Scientist: The target is the helix-turn-helix domain-containing helicase protein of Arachidicoccus sp. BS20, possibly just one domain of it. The binder is an antibody Fv, with its heavy chain (HC) and light chain (LC) each numbered sequentially.

Target: MRGTVEGHLMEFVPTGEVDISVFVTENELKELEKFMKKKPELSSSQIFSSFNEKYSHTQIIAVRLWLQSRSEEEKIAALE

Starting design: VH: EVQLVESGGGLIQPGGSLRLSCAASGFTFSSYYMSWVRQAPGKGLEWVSVIRKSGSTYYADSVKGRFTISRDNSKNTLYLQMSSLRAEDTAVYYCARGYYNTFHYWGQGTMVTVSS VL: DIQMTQSPFTLSASVGDRVTITCRASQSIGGLLNWYQQKPGKAPKLLIYAAIMLRSGVPSRFSGSESGTDFTLTISSLQPEDFATYYCQQSYSIRATFGQGTKVEIK

Folding the sequences together gives this model.
Amino acid sequence: MRGTVEGHLMEFVPTGEVDISVFVTENELKELEKFMKKKPELSSSQIFSSFNEKYSHTQIIAVRLWLQSRSEEEKIAALE
Amino acid sequence: EVQLVESGGGLIQPGGSLRLSCAASGFTFSSYYMSWVRQAPGKGLEWVSVIRKSGSTYYADSVKGRFTISRDNSKNTLYLQMSSLRAEDTAVYYCARGYYNTFHYWGQGTMVTVSS
Amino acid sequence: DIQMTQSPFTLSASVGDRVTITCRASQSIGGLLNWYQQKPGKAPKLLIYAAIMLRSGVPSRFSGSESGTDFTLTISSLQPEDFATYYCQQSYSIRATFGQGTKVEIK
């Protein structure tokens, strides 16, 4: 049940309808972002283990989806 | 409520051309990636093409050079212009909306039959 | 392109059975794996995204797991309405690819 509620909110993170701050603080986001950009091939389970379970799977997935959406926005901004 | 309605399917001879349309409603059309996914009778799903919010396009190798995806944000409509059609293009064509490459919403599909 | 290999192609099960479907990616995909359900004559329906995240409104008997490039969809207690074909699909690449599908037949 808890995962179902969190999953409902997460599907709106890439659209911008749910802010990433619902899942992570600004400092947590910076840490996860730096790590994921260096190791983009790692799964949520591998990242979970890499941080000694500091971040939940839900937090990790939310940041990954947020990064995907931001990468597209960065490309659009560069073209203008 | 999100709605996607495909149209423009039909019977066409090999080498012919056909344009599919997908009318979208219930969301801000210009804010989403839009995709075409097809399914040959009795077969699996095959991604065909995607158009990004920016207008950038990507195609499956099987259709590249023959199909053109486009969008008209003022009409909330996605298009697939198909040319040089082949028998293996016979399929139900679905319009799909999602973020990036996750397809949250699908239309009911329109059937394209390419036959002599 | 990233190949997605699904197994089995067909399975038969009784109501109440635990059903597991597997999907293997030809390379690492960062856990960005989706599962869809499709009933005859209908469009696909997204069940699970990011390998393990259940879409809102999908029954809790559905779950997903990942281990490296191997992914599973599990139905803990098969219901009559779960008769359908299931597809995995990677969302790691802009060039999406689907598995071949697994048809689940209910006895």

Where is the site?

Colleague: It is mostly helical, covering parts of target G7 to E17, P40 to S45 and H57 to E72. The structures and effects on binding are all computed, so treat them as plausible estimates rather than measurements.

Scientist: Let's compare each variant with the best design so far, the parent. What does the swap LC I52L do?

Colleague: It is expected to enhance affinity, so it is kept. In CDR-L2, both isoleucine and leucine rest against target H57 and I61. Elsewhere, LC E66 gains packing with target S45 and LC Y92 with target E41, while LC Y49 loses a hydrogen bond to the target G7 backbone. The different branching may let the light chain settle more comfortably.

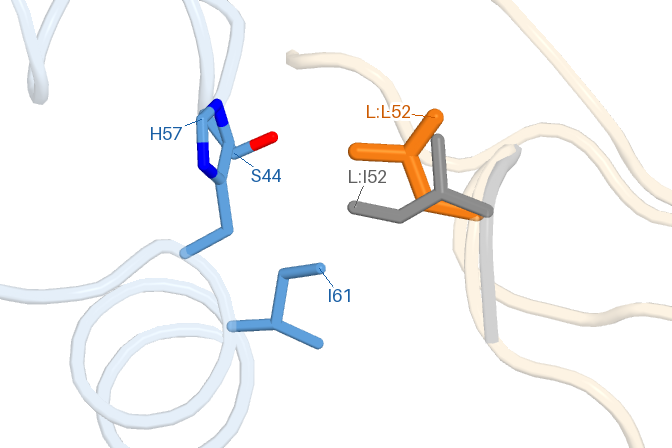
LC I52L, with the old side chain gray, the new one orange, and target S44, H57 and I61 blue. Each close-up shows one of several predicted models, with close polar atoms joined by dashes; the text follows the consensus of the predictions, so the two can differ.

Scientist: What about HC Y99F, in CDR-H3?

Colleague: Predicted affinity is about the same, and the parent stays. Both rings lie against target P14, and phenylalanine also reaches L65. The hydroxyl seems dispensable here.

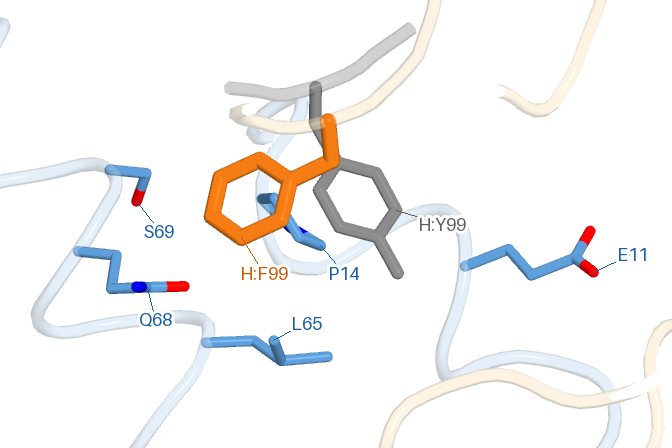
HC Y99F beside target E11, P14 and L65.

Scientist: And HC S54G with LC L52I and LC R55K?

Colleague: That variant is expected to reduce affinity sharply and is dropped. In the parent, HC S54 in CDR-H2 has no stable contact, while in CDR-L2, LC L52 meets target H57 and I61 and LC R55 grazes target E11. The variant cannot be placed reliably, so its contacts are unknown. Isoleucine was tolerated in the starting design, making that reversal unlikely to be the whole cause.

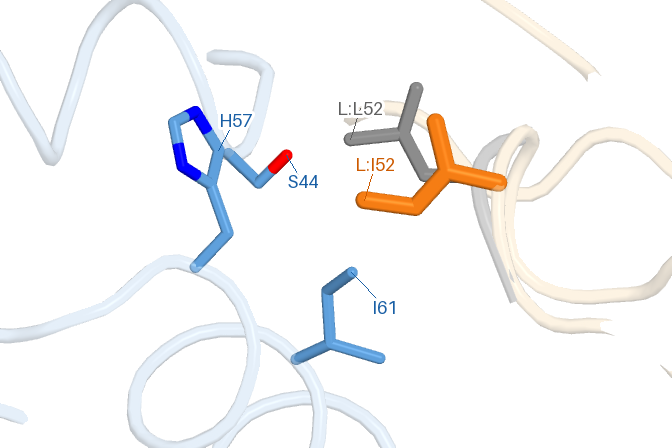
LC L52I, overlaid on the parent's pose, near target S44, H57 and I61.

Scientist: How does HC Y100F fare?

Colleague: It is expected to leave affinity essentially unchanged, so it isn't adopted. This CDR-H3 tyrosine leans on target Q68. Phenylalanine adds S69 and E72, but LC Y92 loses its packing with target E41. Again, the hydroxyl appears to contribute little.

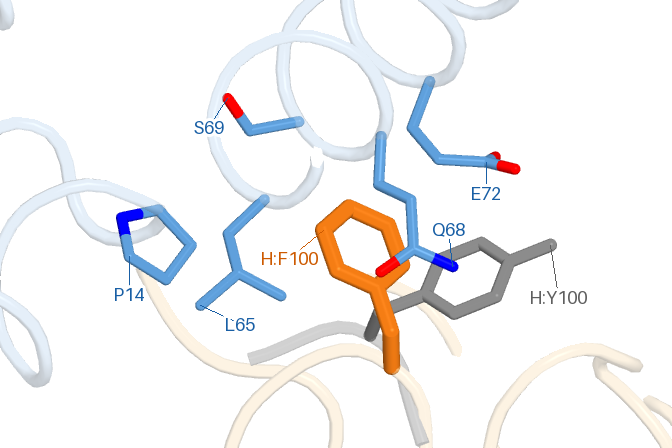
HC Y100F alongside target Q68, S69 and E72.

Scientist: Suppose HC Y33R, HC Y100H and LC L32M come together.

Colleague: They are expected to reduce affinity greatly, and the parent stands. Beforehand, HC Y33 in CDR-H1 packs against and hydrogen bonds to target E72, HC Y100 meets target Q68, and LC L32 in CDR-L1 touches target R64. Afterward, no dependable binding arrangement emerges. Disturbing these contacts together may be too much, but no single swap can be blamed.

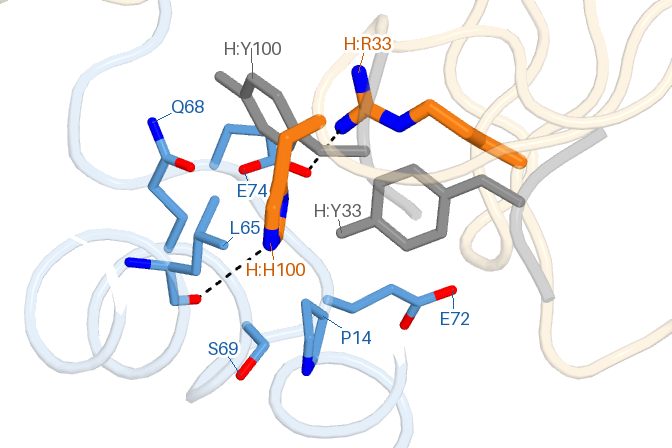
HC Y100H and HC Y33R with target Q68, S69, E72 and E74.

Scientist: What happens with HC R52L, in CDR-H2?

Colleague: This swap is expected to enhance affinity and gives the new parent. Arginine forms a salt bridge with target E72, whereas leucine finds no consistent partner. The binder shifts, and LC Y92 comes away from target E41. Those contacts don't explain the gain, though a salt bridge need not repay the cost of stripping water from its charges.

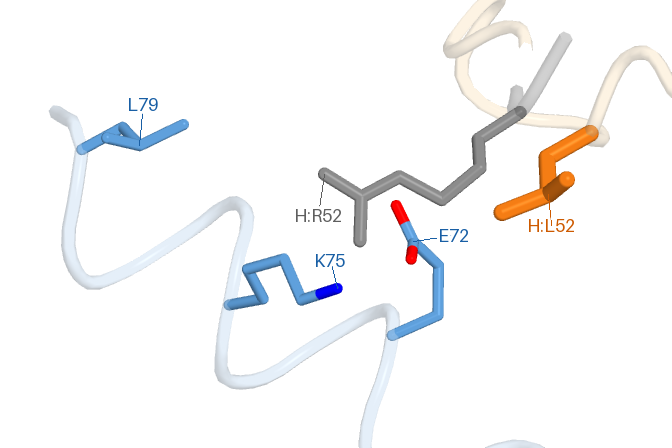
HC R52L near target E72, K75 and L79.

Scientist: What about HC K53V, HC Y100V and LC G30A?

Colleague: Together they are expected to enhance affinity, and all carry forward. In CDR-H2, HC K53 has no lasting contact in the parent, while valine's backbone hydrogen bonds to target E73. HC V100 keeps tyrosine's contact with target Q68 and adds P14 and S69, and neighboring HC N101 gains a hydrogen bond to target E72. In CDR-L1, LC A30 loses glycine's backbone bond to target E41 and only brushes that region. A closer heavy-chain fit may outweigh that loss, though the swaps' contributions can't be separated.

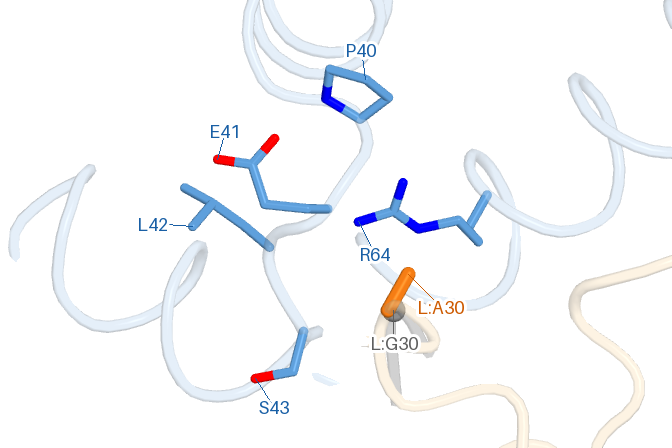
LC G30A beside target P40 to S43 and R64.

Scientist: And LC S91R, in CDR-L3?

Colleague: It is expected to reduce affinity substantially, so serine stays. The backbone hydrogen bond to target Q68 survives, and arginine adds one from its side chain. LC Y49 gains contacts with target G7 and E11, and LC S56 with E11. However, HC Y33 and HC N101 lose their hydrogen bonds to target E72. Accommodating the long side chain may cost the heavy chain its hold there.

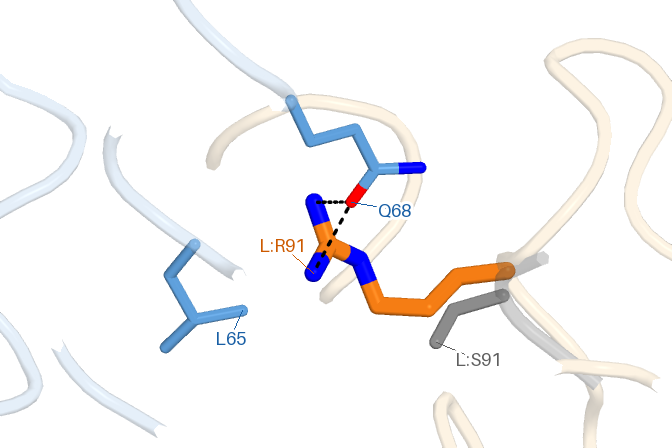
LC S91R with target L65 and Q68.

Scientist: What does HC V100R do?

Colleague: Arginine here is expected to reduce affinity steeply and is discarded. Valine sits against target P14, Q68 and S69, but arginine retains only Q68. Although HC Y99 picks up contacts with target Q68 and S69, the hydrogen bonds from HC N101 to target E72 and LC S91 to target Q68 disappear. Since aromatic rings fit in earlier designs, charge or shape may matter more than bulk.

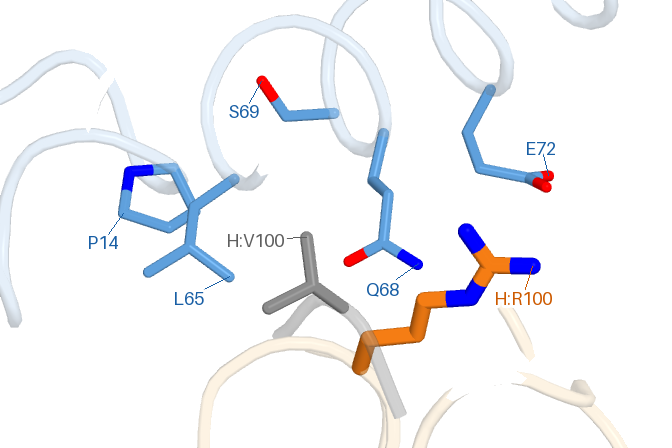
HC V100R among target P14, Q68, S69 and E72.

Scientist: How about HC V53R, HC Y99F and HC H104D?

Colleague: The combination is expected to enhance affinity and becomes the parent. HC R53 trades valine's backbone bond with target E73 for a hydrogen bond to the target P14 backbone. HC F99 lies against target E11 and P14, where tyrosine met P14, T15 and S69. LC A30 and LC Y49 gain bonds to the backbone of target E41 and G7, respectively. In CDR-H3, HC D104 replaces histidine's packing against target E11 with a nearby like charge, normally unfavorable. The new hydrogen bonds may compensate, but the credit belongs to the set.

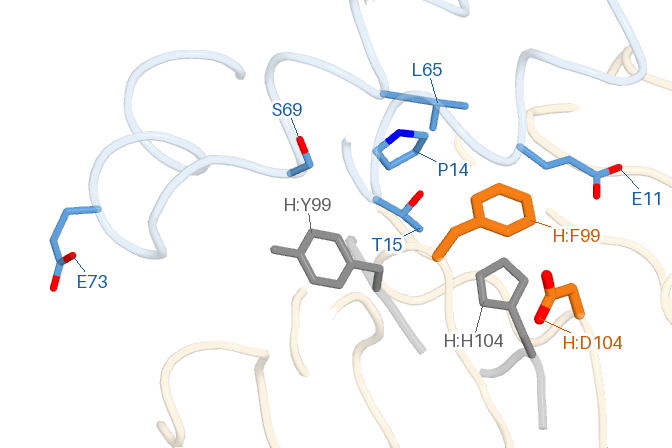
HC Y99F and HC H104D near target E11, P14, T15 and S69.

Scientist: What comes of HC G98A, HC V100F and LC A30G?

Colleague: They are expected to reduce affinity, so none is kept. HC position 98, in CDR-H3, has no persistent contact either way. HC F100 touches target Q68 and E72 instead of valine's Q68 and S69. LC G30 preserves the backbone bond to target E41, and LC E66 gains a bond to the target S44 backbone. These contacts offer no clear cause.

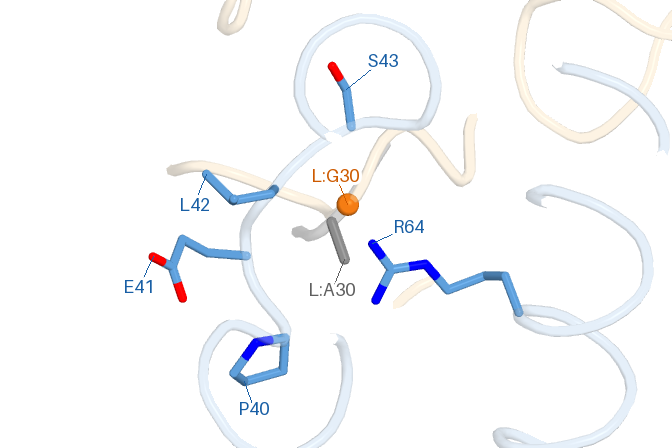
LC A30G next to target P40 to S43 and R64.

Scientist: And the framework swap LC Y49S?

Colleague: That is expected to reduce affinity severely, and tyrosine remains. Its ring lies across target M10, E11 and L65 while it hydrogen bonds to the G7 backbone. With serine, the binder's placement becomes uncertain. Serine also has a hydroxyl, but probably lacks the reach and surface to cover this partly hydrophobic patch.

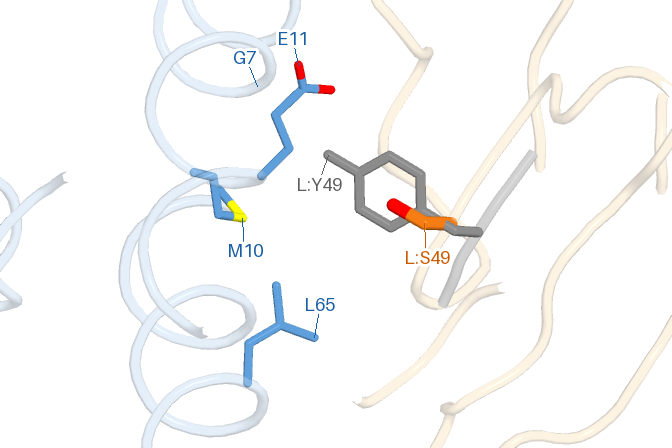
LC Y49S with target G7, M10, E11 and L65.

Scientist: What about LC L52P?

Colleague: Proline is expected to reduce affinity, leaving the parent in place. Leucine here contacts target H57, whereas proline contacts I61. LC E66 gains a hydrogen bond to target S43 but loses packing with S45. Proline's short, rigid ring may seat this part of the light chain less well.

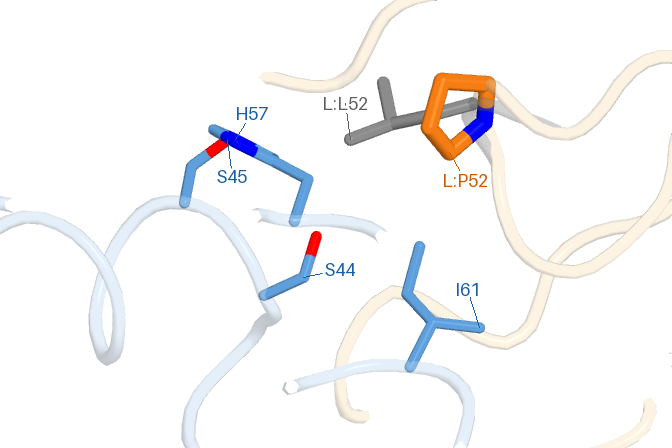
LC L52P near target S44, S45, H57 and I61.

Scientist: How do HC L52R, HC R53K and LC A30G fare?

Colleague: This variant is expected to reduce affinity and is set aside. HC R52 keeps the packing leucine now makes with target E72 and adds a salt bridge. HC K53 retains the bond to the target P14 backbone and adds a salt bridge to E73. LC G30 keeps its bond to target E41 and adds one to R64. The added contacts don't explain the decline, though it agrees with the earlier preference for HC L52.

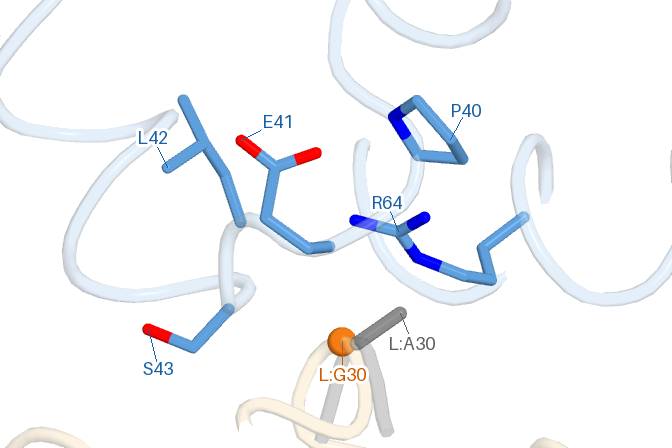
LC A30G alongside target E41, L42 and R64.

Scientist: And HC F99S?

Colleague: It is expected to reduce affinity, so phenylalanine stays. The ring's packing against target E11 and P14 gives way to a hydrogen bond to the E11 backbone. LC E66 gains a bond to target S43, while LC A30 loses its bond to target E41. With tyrosine and phenylalanine comparable earlier, the ring seems to be what matters.

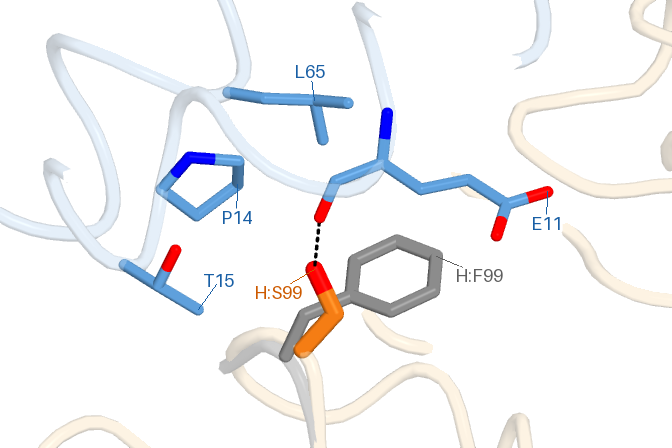
HC F99S beside target E11, P14, T15 and L65.

Scientist: Which design is best overall?

Colleague: The one carrying HC R52L, K53R, Y99F, Y100V and H104D with LC G30A and I52L. These swaps are expected to enhance affinity greatly over the start, and the interface is predicted with confidence.

Final design: VH: EVQLVESGGGLIQPGGSLRLSCAASGFTFSSYYMSWVRQAPGKGLEWVSVILRSGSTYYADSVKGRFTISRDNSKNTLYLQMSSLRAEDTAVYYCARGFVNTFDYWGQGTMVTVSS VL: DIQMTQSPFTLSASVGDRVTITCRASQSIAGLLNWYQQKPGKAPKLLIYAALMLRSGVPSRFSGSESGTDFTLTISSLQPEDFATYYCQQSYSIRATFGQGTKVEIK

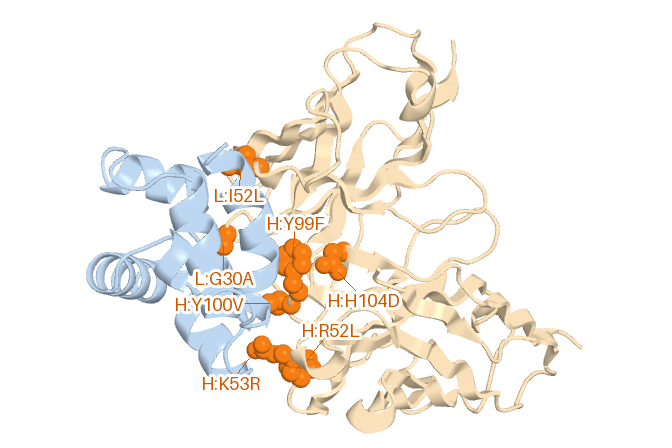
The final complex, with the target pale blue, the binder pale orange, and side chains differing from the start as orange spheres.

Scientist: So what does this target want from a binder?

Colleague: The predictions favor aromatic rings at LC 49, over target M10, E11 and L65, and at HC 99, against target P14. They favor leucine at LC 52, by target H57, and at HC 52, by target E72. HC 100 suits an uncharged, hydrophobic side chain against target Q68 and S69, with valine in the best design.

Around these, LC A50 and M53 cover target I61, and hydrogen bonds link LC A30 to target E41, LC E66 to target S44 and S45, LC S91 to target Q68, and HC R53 to target P14, though their individual worth is untested.

The predictions argue against serine in place of either ring, proline at LC 52, and arginine at LC 91 or HC 100. Extra salt bridges to target E72 and E73 are no assurance of higher predicted affinity.